Client: The target is a bacterial 2-hydroxymuconate tautomerase, and the site centres on its first strand and the helix beside it.

Target sequence: MPVITLEITPLTMKQKKELVEQISDIAARITDIPKSGFYVYIKENSTENIGVGGKLVNELAPHNALKILEIQREK

Starting minibinder, 94 residues: SIDYYLDIDVDIDEDNGKLILDLIFPDFDIPILRFTVNSPGASSKSLWRFAIELLKTIGDIVAKEIYEEGNYLYIIFEVDGDDKLATFNKDDHN

Co-folded model of the target and the binder:
């Protein structure tokens, strides 16, 4: 049974609805498996749920991970 | 600050019909987006085509801009107020 998982930053309900619909359509077209046979999971991960170097992204550089890299390189 | 880059990584496990599509911060090897497809019996060619269609669909729904030039997809994501550029070579997997 085919399963598609999307791990992504938080989305609007509208975006999630469109992603589920369009991903299922693509999957059915490419695999020739009926659309009803696909499971699509969306797992949202905000920066408070992502760790880098033993710290949450939210805590060190809430804007992006590249700033965390710069801090580590200077030590 | 203007040059944010993401790597697009595609990993195909033909034996299990599995595709992992990641957008990665290059220096940390940390995915900020991961698609996982588990479709037993799918060929490598069909999974590669799936990855291309997924990238186009993500770009159309989530990204700020997507376009193609030559063999490359260019996708601009807005993450935490910053524009990040992902590039993908559609022709380099066999």

How do they fit together?

Consultant: Every structure and outcome here is computed, not measured, with each effect resting on how a prediction rates the interface. The binder's third strand pairs with the target's first, through backbone hydrogen bonds from R34, T36 and N38 to target E7, T5 and V3. The binder's helix lies against target L19, I23, I26 and I30. Each round is compared with the best design so far, the current lead.

Client: What does K84Y do in the binder's sixth strand?

Consultant: K84 has no steady contact with the target. With tyrosine, the modelled interface improves greatly, making this the current lead. Y84 only grazes target P62 and H63, while binder I58 gains contact with target L19. Those small changes don't explain so large an effect.

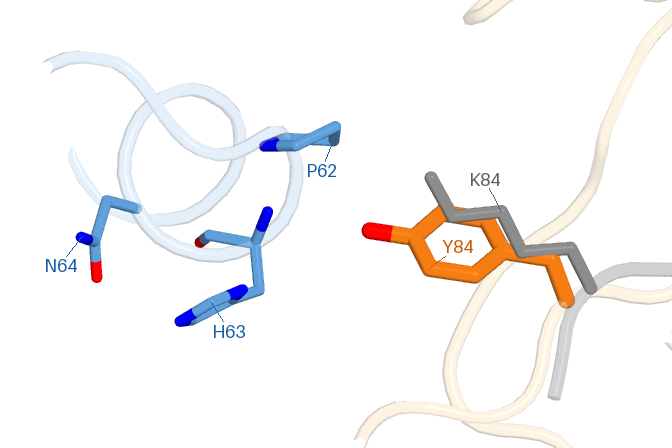
K84Y near target P62, H63 and N64, with the old side chain gray, the new one orange and target residues blue. In every panel, a dashed line is a polar contact in that particular model; the description keeps to bonds found in a majority of the models.

Client: And Y4Q, in the first strand?

Consultant: Y4 rests against target H63 and L66 and hydrogen-bonds to the H63 backbone. The modelled interface deteriorates, so tyrosine stays. Q4 makes no lasting contact, probably because glutamine lacks the ring's reach and broad packing surface.

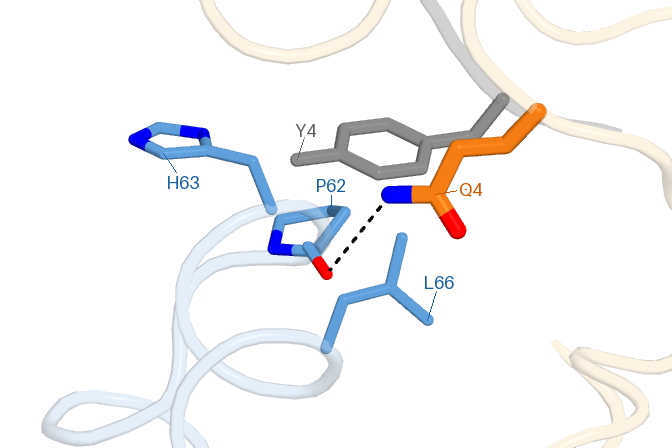
Y4Q beside target P62, H63 and L66.

Client: How about I61Y in the helix?

Consultant: I61 touches target Q15, E18 and L19, with a backbone hydrogen bond to Q15. The modelled interface is about the same, and I61 remains. Tyrosine keeps that bond and lies against E18 and Q22. Neighbouring helix residues both gain and lose contacts, so the changes may cancel.

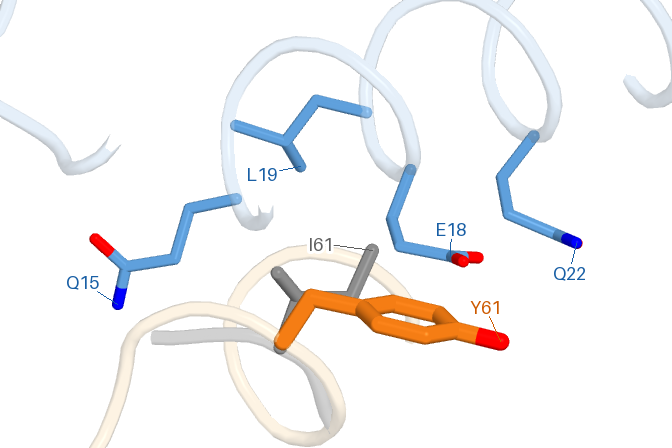
I61Y with target Q15, E18, L19 and Q22.

Client: What happens with D82Y, in the sixth strand?

Consultant: D82 sits against target H63 and hydrogen-bonds to it. This swap makes the modelled interface deteriorate and is dropped. Y82 touches target P62 and H63 without the bond, and binder L33, F35 and I58 each lose hydrophobic contact. A small polar partner seems to suit that histidine better than a bulky ring.

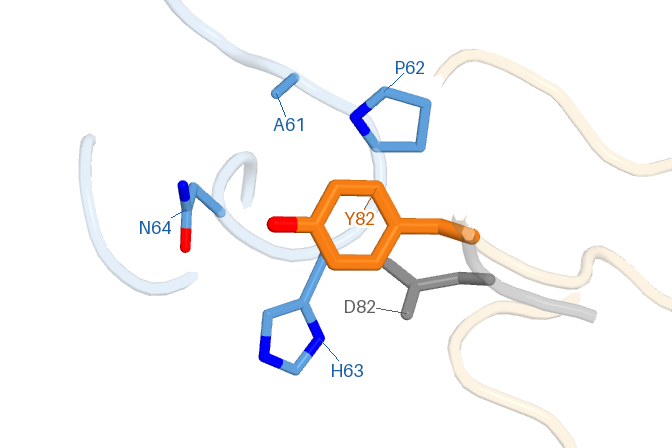
D82Y near target A61, P62, H63 and N64.

Client: What about F50I in the helix?

Consultant: F50 contacts target I4, I26, A27 and I30. The modelled interface improves, and F50I joins the current lead. Yet I50 touches only target I30, and binder E53 loses contact with that residue. Perhaps the smaller side chain fits more easily between the helices, but the contacts alone don't account for the gain.

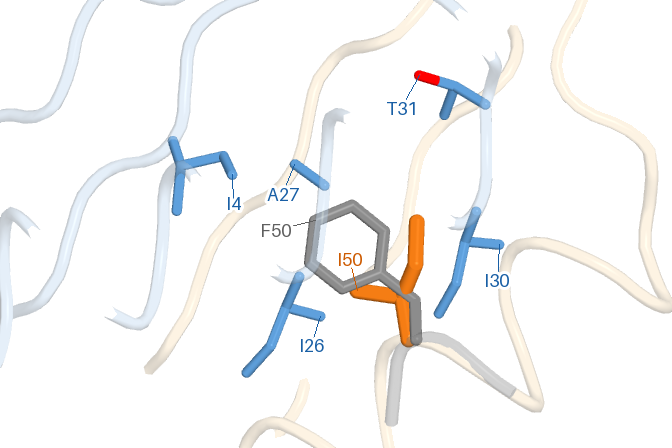
F50I among target I4, I26, A27 and I30.

Client: And N38H, on the pairing strand?

Consultant: N38 bonds backbone to backbone with target V3. Here the modelled interface deteriorates, so asparagine is kept. Histidine makes the same bond, which leaves the cause unclear.

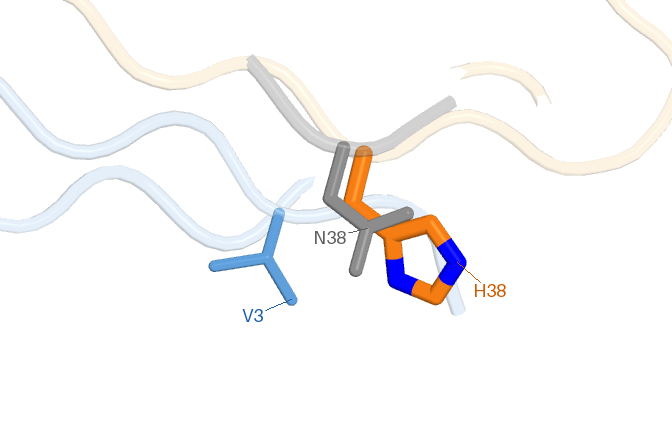
N38H opposite target V3.

Client: How does I61V fare?

Consultant: In the current lead, I61 meets target Q15, E18, L19 and Q22, with its backbone bond to Q15. There is little change in the modelled interface, and the swap isn't adopted. The pose shifts, and valine loses the bond and Q22 but still touches the others, while binder D82 forms a salt bridge with target K67. Taken with I61Y, this suggests a position tolerant of size.

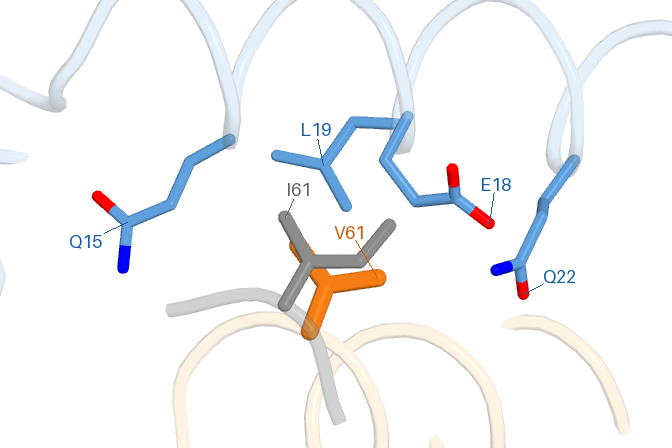
I61V with target Q15, E18, L19 and Q22.

Client: What comes of Y5Q+E53R?

Consultant: Y5, in the first strand, lies against target N64 and L66, and E53, in the helix, against target I26. The modelled interface deteriorates sharply, and neither swap is kept. Q5 loses those contacts, while R53 still touches I26. Losing the ring may hurt, as may a positive charge near target R29, but this round can't separate them.

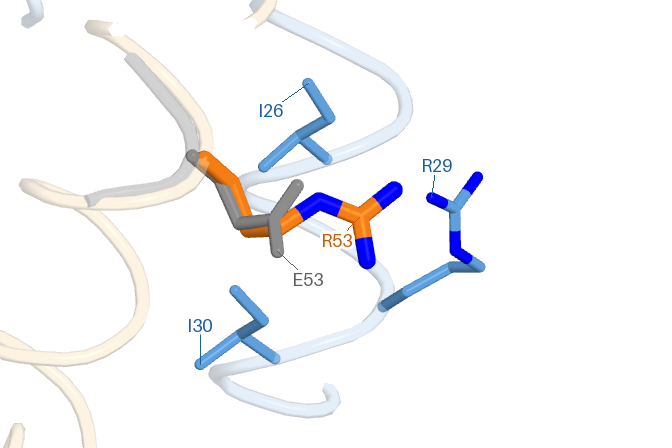
E53R near target I26, R29 and I30.

Client: And D80T, in a binder loop?

Consultant: D80 hydrogen-bonds to target T47. The modelled interface holds about level, so the current lead stands. Threonine has no steady target contact, suggesting that the bond contributes little.

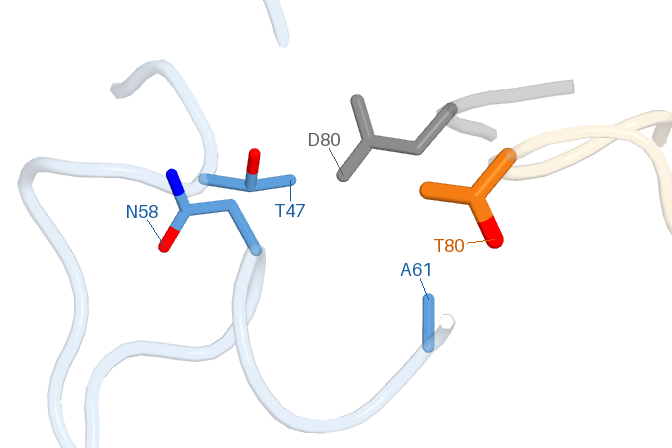
D80T near target T47, N58 and A61.

Client: What does Y5N do?

Consultant: It replaces the ring lying against target N64 and L66. The modelled interface deteriorates, and Y5 stays. Like glutamine, asparagine loses touch with the target, so the ring's packing probably matters. The larger drop with Y5Q+E53R hints that E53R adds harm, though the replacements at position 5 differ.

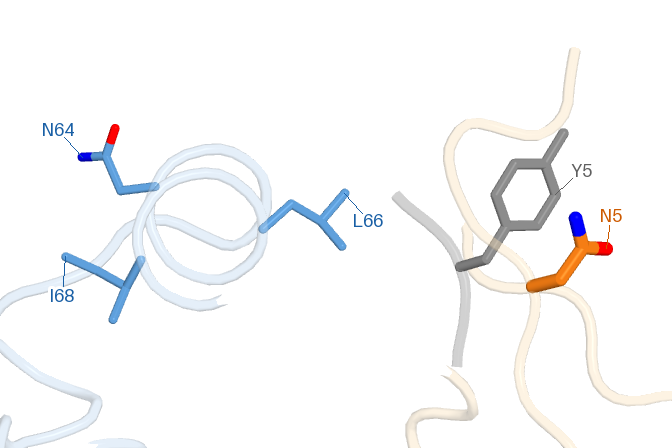
Y5N beside target N64, L66 and I68.

Client: How about S39I+T57L?

Consultant: S39, on the pairing strand, just brushes target P2, T31 and I33, while T57, in the helix, meets target Q22 and I26. With the pair, the modelled interface improves, and both enter the current lead. I39 nestles against target P2, T31 and F38, and L57 adds target L19 and I23 to the threonine's contacts, although binder I58 and I61 lose some packing. Both swaps put a larger hydrophobic side chain on a mostly nonpolar surface, a plausible benefit that can't be assigned to either alone.

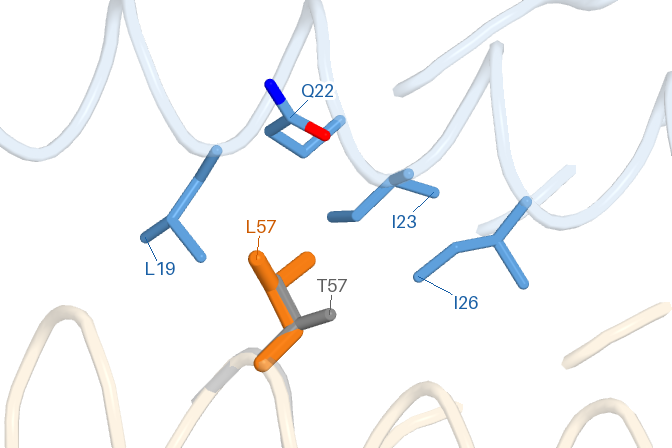
T57L with target L19, Q22, I23 and I26.

Client: And F35R+S46R?

Consultant: F35, on the pairing strand, sits against target L6 and I23, and S46, in the helix, scarcely reaches target I30. The modelled interface deteriorates, so both swaps are left behind. In a shifted pose, R35 keeps L6, loses I23 and bonds to the backbone of target E7. R46 touches target I30, bonds to its backbone and forms a salt bridge with target D32. Placing a charge among hydrophobic residues at position 35 may cost more than these bonds repay, though neither swap is tested alone.

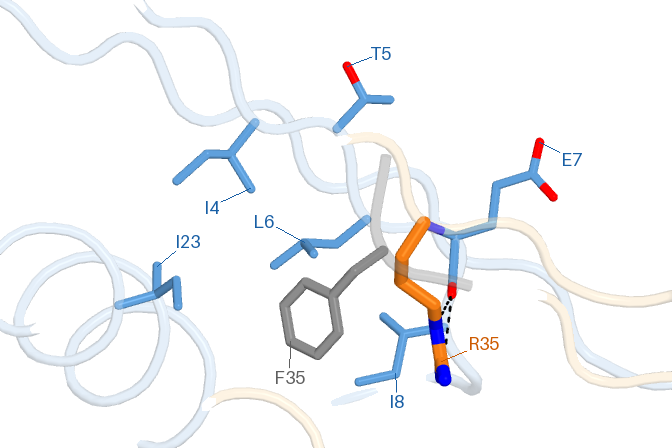
F35R with target I4 through I8 and I23.

Client: What happens with V62F in the helix?

Consultant: V62 touches target I8 and L11. The modelled interface improves, and the current lead takes up V62F. The pose shifts, with F62 keeping both contacts and also reaching target I71 and Q72. Binder F25, I30 and I32 gain contacts with target A65, L69 and I68 respectively, while binder Y4 leaves target L66. The ring may help seat the target's C-terminal stretch against the binder.

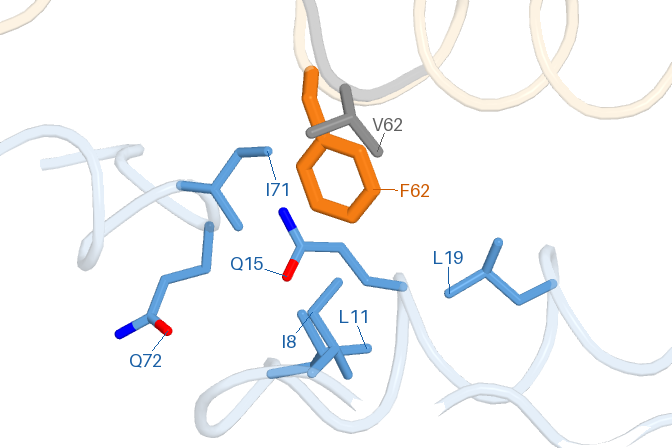
V62F with target I8, L11, I71 and Q72, the old binder laid onto the new pose.

Client: What about F25E, in the second strand?

Consultant: F25 rests on target A65 and I68. The swap leaves the modelled interface about the same and isn't carried forward. Glutamate keeps A65 and both touches and hydrogen-bonds to target H63, possibly offsetting the lost hydrophobic packing.

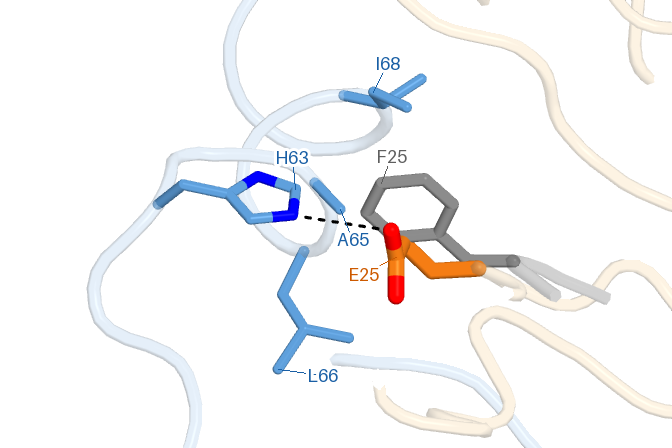
F25E near target H63, A65, L66 and I68.

Client: And I32V, in the third strand?

Consultant: I32 contacts target I68 and L69. The modelled interface is essentially unchanged, so I32 stays. Valine keeps both and adds target I71, so a slightly shorter branched side chain appears sufficient.

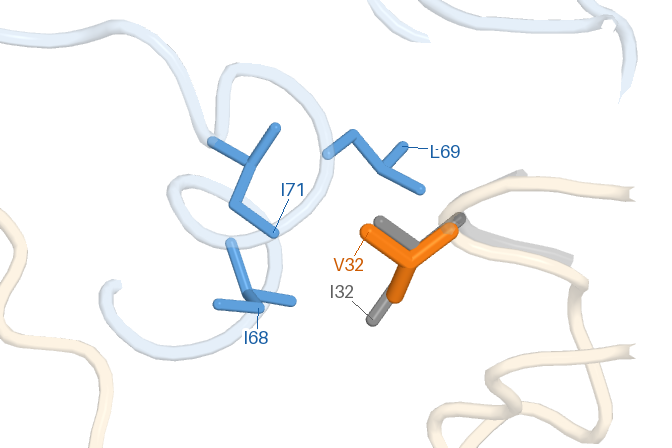
I32V against target I68, L69 and I71.

Client: How does I32V+L54Y fare?

Consultant: I32 again starts on target I68 and L69, and L54, in the helix, on target I23. No clear change in the modelled interface follows, and the current lead stands. V32 now touches only I68. Y54 spans target I4, I23 and I26 and bonds to the I23 backbone. Since I32V alone is neutral, tyrosine seems tolerated, with no evident benefit from its extra contacts.

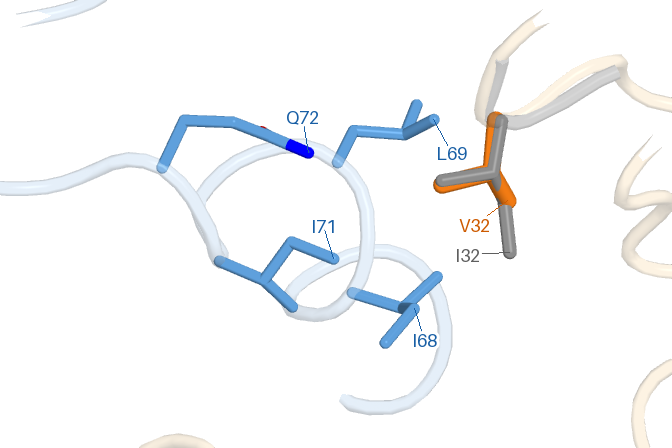
I32V with target I68, L69, I71 and Q72.

Client: What does F35L do?

Consultant: F35 lies against target L6 and I23. With leucine, the modelled interface stays about level, and F35 is retained. L35 touches only L6, suggesting that an aliphatic side chain can serve here without reaching I23.

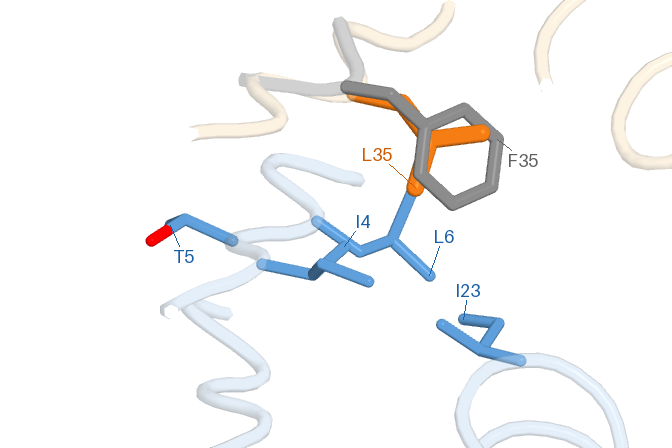
F35L beside target I4, T5, L6 and I23.

Client: Which design comes out best overall?

Consultant: The one carrying S39I+F50I+T57L+V62F+K84Y. Its modelled interface improves greatly over the start and is predicted with confidence.

Its sequence: SIDYYLDIDVDIDEDNGKLILDLIFPDFDIPILRFTVNIPGASSKSLWRIAIELLKLIGDIFAKEIYEEGNYLYIIFEVDGDDYLATFNKDDHN

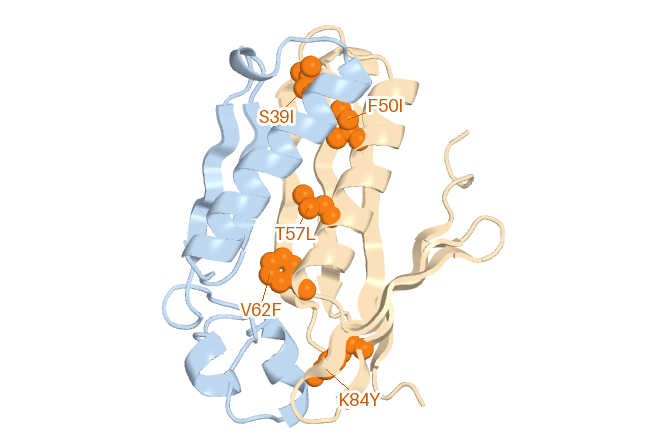
The whole final complex, with the target pale blue, the binder pale orange and the side chains that differ from the start as orange spheres.

Client: So what does this target want from a binder?

Consultant: The predictions favor a strand that pairs with target V3, T5 and E7 through binder positions 38, 36 and 34, with hydrophobic side chains between them at 33, 35 and 37. Phenylalanine or leucine serves at 35, and asparagine is preferred to histidine at 38. Against the target's helix and nearby residues, they favor isoleucine at 39 together with leucine at 57, and isoleucine over phenylalanine at 50.

They also favor covering the target's C-terminal stretch. Binder F62 bridges target I8 and L11 to I71 and Q72, and Y84, from the swap with the largest predicted gain, ends up against target I68. Binder positions 25, 32, 54, 61 and 80 tolerate the replacements tried.

The predictions argue against trading the tyrosines at 4 and 5 for polar amides, or D82 for tyrosine, although those comparisons come before the pose shifts and none of the three is among the final contacts. They also disfavor both pairs that introduce arginine, at 35 and 46 or at 53. Extra contacts alone are a poor guide: what the predictions favor is hydrophobic packing sized to each position, around an intact strand pairing.